The binder covered a largely uncharged patch on a DUF2249 domain-containing protein: one face of a short helix, the loop leading into it and the edge of a neighbouring strand, with acidic residues around the rim.

Target sequence: MAQENIELSEKPGDSGCACGHHHVEFPELDVQQIPGEVRHATIFGALEAIQPGRGLIIRTTHDPIPLLQQLGQRHPGKYNMEYLERGPQQWRIQFTLA

Starting design, an 86-residue minibinder: QKKRISKRFLKRFRRIVRRLFRRLKKKGSDSAFMFIKILQNLAKHISKSPRVSRRAFKRLIRALAKNFNNIDAEEFEKDFEELLDQ

Computed backbone of the complex, before any changes:
């Protein structure tokens, strides 16, 4: 009888953990708690702080399409964007340097 | 409550941010570094448009501290307490 470990890979160091760095440990910024007067500056300030090999996750209560359009116009080609969560409760979008 | 952010307030804010940067740099966390960079960029934005109320600024500072779990909240609050009482 073949001896096979049928375990969910829930522990640190499972095969899923060998993929790389820069996903679970990225800082996350809740945009809805930022006062509107400084929201734009705060978000762009955070994006400009991203270091090579690092990232930032932005959390919102809606799809931030206007922000994404503005980012693409201001910093074309600078960031990779990946939706980690697409509602309905919240949107989480990961930004890394391209 | 109606008070606006003055140039003197911003100069003190920048000084505090620099001091925090030096102390938190040794902790080596992404969150602390990102937080400090956000504060530096925020000072730039506000200096061009000083219409931000002190109340909104205080709320932003607290929101940022909550979002960056690796920040020493006690040290942060002590550094900014004097400024936020103005």
């Amino acid at each position: 009888m073949a001896q096979e470990n049928i375990e969910l890979s829930e522990k640190p160091g499972d095969s899923g953990c060998a993929c790389g760095h820069h996903h679970v440990e990225f800082p996350e910024l809740d945009v809805q708690q930022i006062p509107g007067e400084v929201r734009h500056a705060t978000i762009f300030g955070a994006l400009e702080a991203i270091q090579p090999g690092r990232g930032l996750i932005i959390r919102t209560t809606h799809d931030p399409i206007p922000l994404l359009q503005q980012l693409g116009q201001r910093h074309p080609g600078k960031y990779n964007m990946e939706y980690l969560e697409r509602g309905p409760q919240q949107w989480r979008i990961q930004f890394t340097l391209a | 409550q109606k008070k606006r952010i003055s140039k003197r307030f911003l100069k003190r804010f920048r000084r505090i941010v620099r001091r925090l940067f030096r102390r938190l740099k040794k902790k080596g966390s992404d969150s602390a570094f990102m937080f400090i960079k956000i504060l530096q960029n925020l000072a730039k934005h506000i200096s061009k448009s000083p219409r931000v109320s002190r109340r909104a600024f205080k709320r932003l500072i607290r929101a940022l501290a909550k979002n960056f779990n690796n920040i020493d909240a006690e040290e942060f609050e002590k550094d900014f307490e004097e400024l936020l009482d103005q």

The binder met this surface mainly through its second and third helices. All structures and outcomes here were predicted, and none was measured. Each candidate was built on the incumbent, the best design so far, and compared with it.

## Candidate 1

M34F altered a helix 2 methionine that rested against the target's Pro27, Ala49, Ile50 and Leu56. The candidate scored level with the starting design, which remained the incumbent. Phenylalanine reached the same residues, suggesting that either hydrophobic side chain suited this patch.

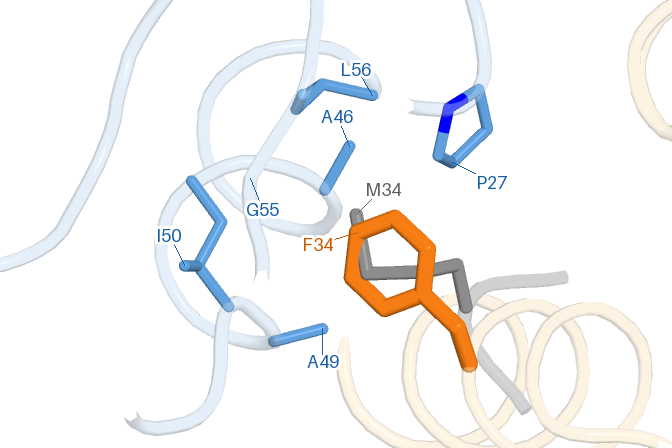
M34F beside target Pro27, Ala49, Ile50 and Leu56, with the old side chain gray, the new one orange and target residues blue. Dashes in these pictures mark polar contacts in a single prediction; only those that persist from model to model count as bonds in the text.

## Candidate 2

M34F/A63V/N69K repeated that mutation and also changed Ala63, which touched target Gln33, and Asn69, which had no stable partner. The combination was expected to help and became the incumbent. Phe34 covered Pro27, Ala49 and Ile50, Val63 stayed against Gln33, and Lys69 grazed target Glu25. Extra bulk at 63 or charge attraction at 69 may have contributed, but neither was tested alone.

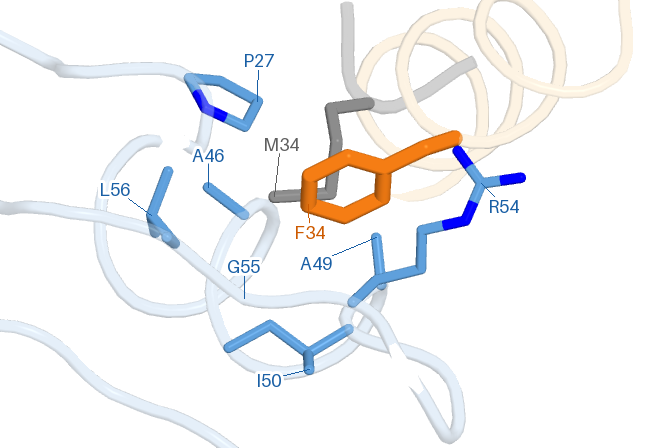
M34F near target Pro27, Ala49 and Ile50.

## Candidate 3

In S31D/A56R/R59A, the original serine brushed target Arg54, the alanine lay against Glu37, and the arginine against Pro35. This candidate scored far below the incumbent. Arg56 formed a salt bridge with Glu37, but binder Ser53 lost its hydrogen bonds to that glutamate. Ala59 left Pro35, and Asp31 only skimmed Pro27. The new ion pair may have displaced better interactions.

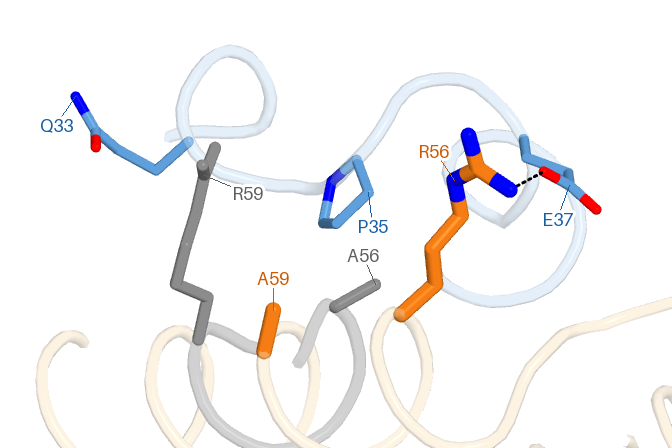
A56R and R59A with target Gln33, Pro35 and Glu37.

## Candidate 4

R4S/I46M/A56L replaced an arginine without lasting target contact, an isoleucine just reaching target Val38, and the alanine beside Glu37. By the model, it was much less likely to bind. No reliable pose emerged. Position 56 may have had little room for bulk, although both larger residues came with other mutations.

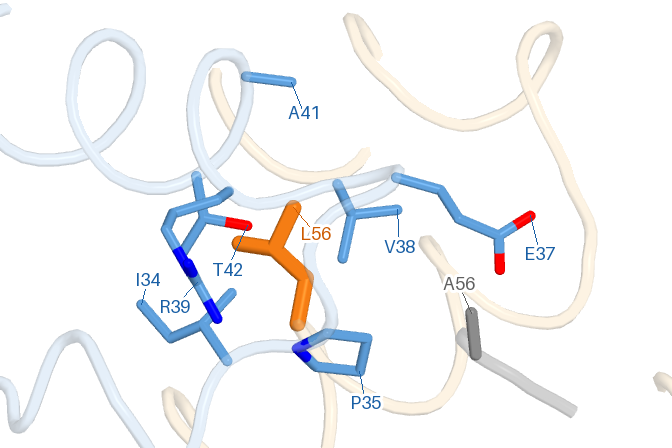
A56L, overlaid on the earlier design's pose, near target Pro35, Glu37 and Val38.

## Candidate 5

F34M/L60Q/F68L changed both phenylalanines on target Pro27, along with the helix 3 leucine on Val38 and Thr42. The set was expected to hurt badly. Met34 lacked the Ile50 contact and Leu68 held no steady contact, while Gln60 extended to Ile34 and Pro35. These shifts did not clearly explain so large a drop.

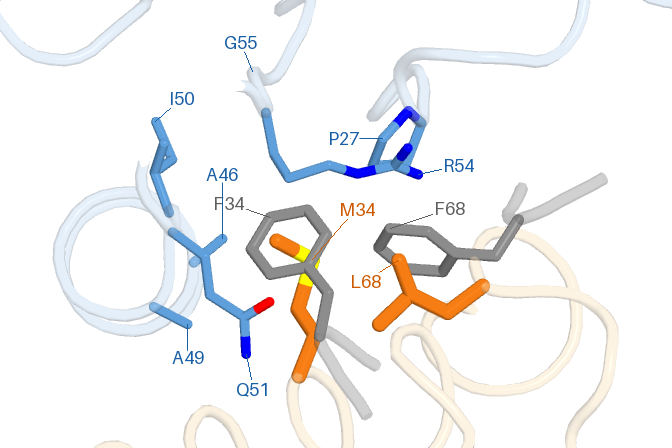
F34M and F68L around target Pro27, Ala49 and Ile50.

## Candidate 6

K37R replaced a helix 2 lysine that only grazed target Ala49 and Gln51. The model judged this candidate more likely to bind, and it was carried forward. Arg37 settled against Gln51, probably because its longer reach and flat guanidinium group offered more surface at the same charge.

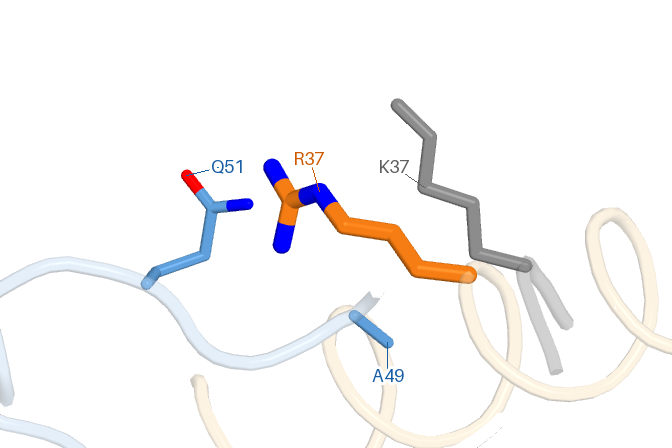
K37R beside target Ala49 and Gln51.

## Candidate 7

F34L/H45M/R59H altered the phenylalanine on target Pro27, Ala49 and Ile50, the arginine on Pro35, and a histidine that touched Ala41 and hydrogen-bonded to Glu48. The result scored well below the incumbent. His59 gained a hydrogen bond to the Gln33 backbone, but Leu34 missed Ile50 and Met45 lost the bond to Glu48. Methionine has no side-chain hydrogen-bond donor, which may have been part of the cost.

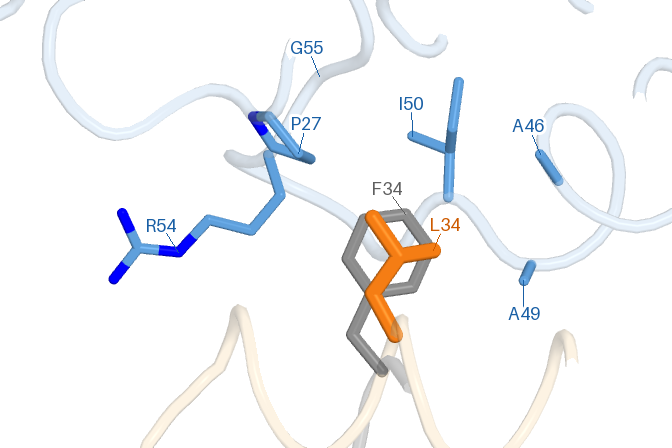
F34L near target Pro27, Ala49 and Ile50.

## Candidate 8

N67D put a charge on the helix 3 residue lying against target Leu29. The mutation was expected to hurt. Asp67 kept that contact and hydrogen-bonded to the backbone of target Asp30, but the pose shifted. A carboxylate was plausibly unwelcome near the target's acidic Glu28 and Asp30.

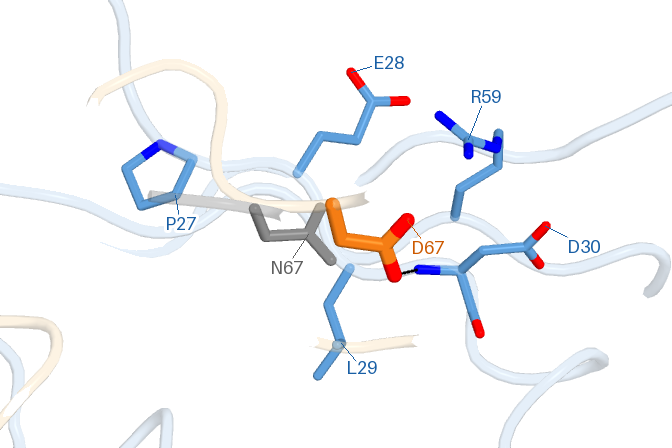
N67D beside target Glu28, Leu29 and Asp30.

## Candidate 9

F21L changed a helix 1 residue that lay off the interface. It was expected to make little difference and was not kept. Leucine also stayed clear of the target, and presumably filled the same hydrophobic role within the binder.

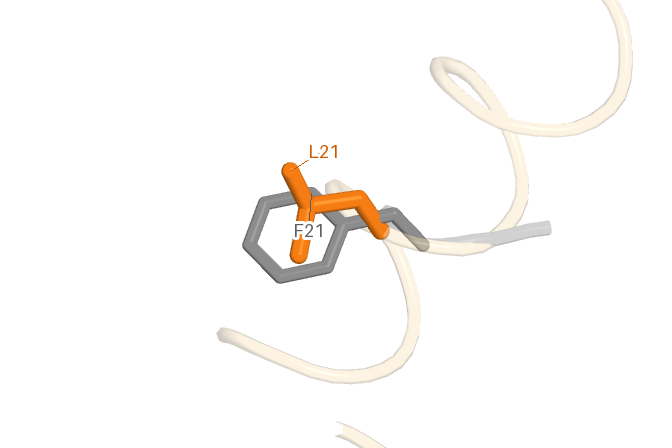
F21L, with no target residue close enough to be drawn.

## Candidate 10

R37K/L42R/K48R removed the arginine on target Gln51, a leucine on Ala41 and Thr42, and a lysine without a regular partner. Binding became far less likely, by the model, and no dependable pose was found. Besides undoing the earlier gain at 37, the candidate put a charge at the packed position 42, a possible source of the trouble.

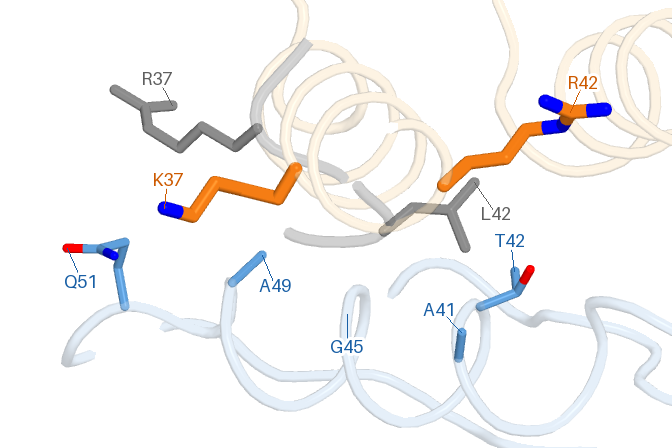
R37K and L42R near target Ala41, Thr42, Ala49 and Gln51.

## Candidate 11

N67S shortened the asparagine against target Leu29. It scored about even with the incumbent, which stayed in place. Serine preserved the contact, suggesting that a small, neutral polar residue was enough there.

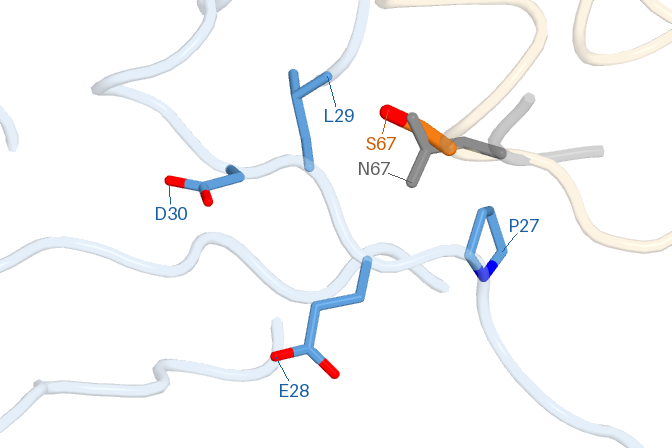
N67S beside target Glu28, Leu29 and Asp30.

## Candidate 12

F34W/L60Y/F68R changed the phenylalanines flanking target Pro27 and the leucine on Val38 and Thr42. These mutations were expected to hurt severely. The model could not place the binder with confidence. Larger rings at 34 and 60 might have overfilled the interface, but there were no contacts to confirm this.

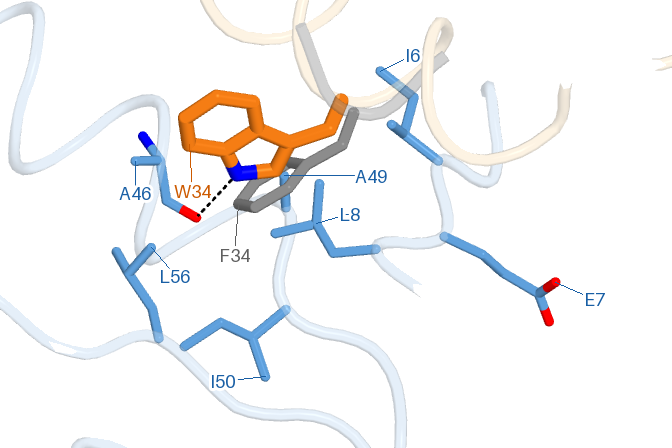
F34W near target Ala46, Ala49, Ile50 and Leu56.

## Candidate 13

R37N/L64I/N67F replaced the arginine on target Gln51, a leucine skimming Leu29 and Thr42, and the asparagine on Leu29. The candidate scored far below the incumbent. Asn37 touched Ala49 instead, Ile64 lost contact, and Phe67 added Pro27. Elsewhere, binder Asn41 and Ser53 lost hydrogen bonds to the target's Gly45 and Glu37, respectively. The added aromatic packing apparently could not offset these losses.

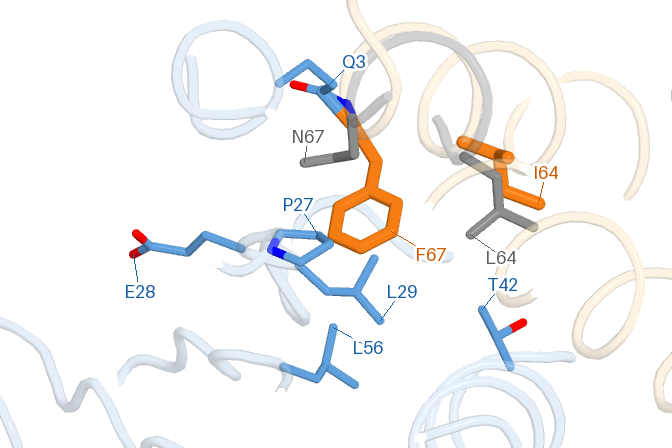
N67F and L64I near target Pro27, Leu29 and Thr42.

## Candidate 14

L42M/L60Q/F68N changed the leucine on target Ala41 and Thr42, the leucine on Val38 and Thr42, and the loop phenylalanine on Pro27. By the model, this candidate was more likely to bind, and it became the incumbent.

Met42 kept Thr42, Gln60 added Ile34, and binder Ile46 now rested on Ala41. Asn68 had no stable contact, and binder Arg59, Val63 and Asn67 lost their packing. Flexible side chains may have seated the binder better around Thr42. However, L60Q had also appeared in the low-scoring candidate 5, so its effect remained uncertain.

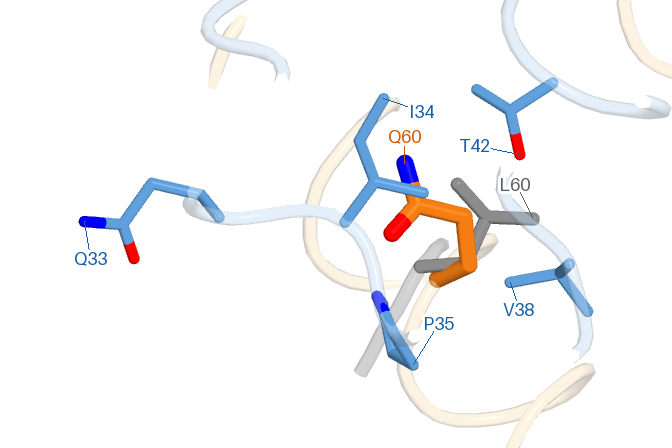
L60Q among target Ile34, Val38 and Thr42.

## Candidate 15

I38A trimmed a helix 2 isoleucine that rested on target Ala46. This single mutation was expected to hurt greatly. Alanine still touched Ala46, and binder Phe34 now reached it too, but neither apparently replaced the lost volume. A small target side chain often needs a large partner to fill the space above it.

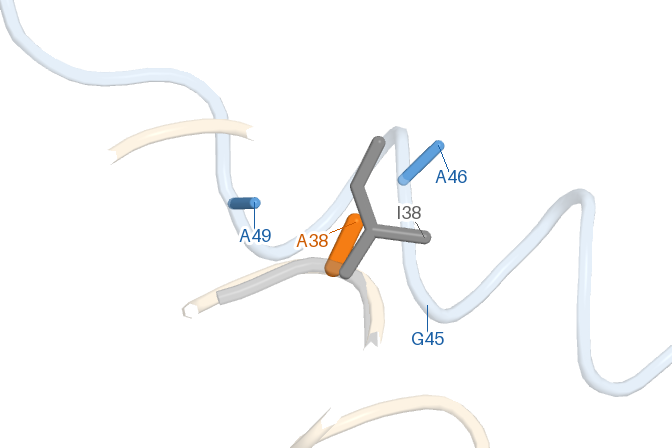
I38A by target Gly45, Ala46 and Ala49, with the old binder overlaid on the new pose.

## Candidate 16

S49L changed a loop serine with no persistent target contact. The candidate scored far below the incumbent. Leu49 only brushed target Glu37 and Ala41, so the contacts explained little. Serine often caps a helix, and replacing it may have disturbed the loop carrying binder Val52 and Ser53.

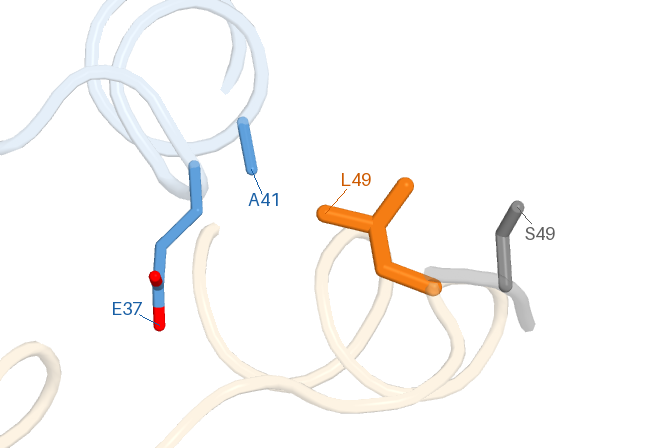
S49L near target Glu37 and Ala41.

## The final design

Candidate 14 was the best overall, scoring far above the starting design with a confidently predicted interface. It carried M34F/K37R/L42M/L60Q/A63V/F68N/N69K.

Final sequence: QKKRISKRFLKRFRRIVRRLFRRLKKKGSDSAFFFIRILQNMAKHISKSPRVSRRAFKRQIRVLAKNNKNIDAEEFEKDFEELLDQ

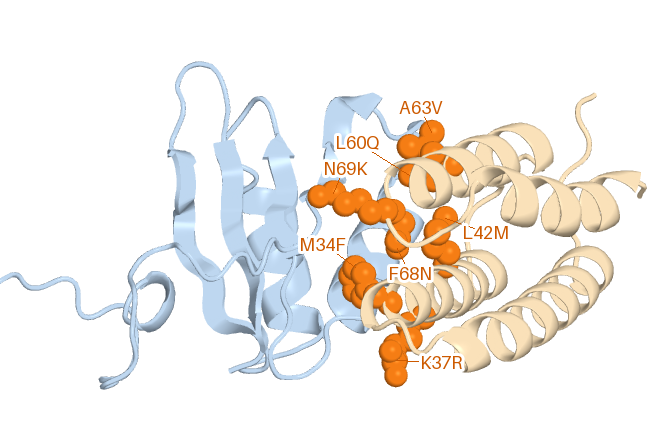
The final complex, with the target pale blue, the binder pale orange and side chains that differ from the start as orange spheres.

The predictions favored hydrophobic side chains along binder helix 2: phenylalanine or methionine at 34 over target Pro27 and Ala49, a bulky isoleucine at 38 over Ala46, Met42 on Thr42 and Ile46 on Ala41. Binder Val52 and Gln60 covered target Val38, with the glutamine also reaching Ile34 and Thr42. Single mutations gave the clearest support to Ile38, Ser49 and arginine at 37, beside target Gln51.

The favored polar contacts were hydrogen bonds from binder Asn41 to the target's Gly45 backbone, from His45 to Glu48, and from Ser53 to Glu37. The predictions argued against shrinking binder position 38, putting leucine at 49 or placing an acid at 67. Less certainly, because these came only in combinations, they disfavored bulk at 56, charge at 42 and larger rings at 34 and 60.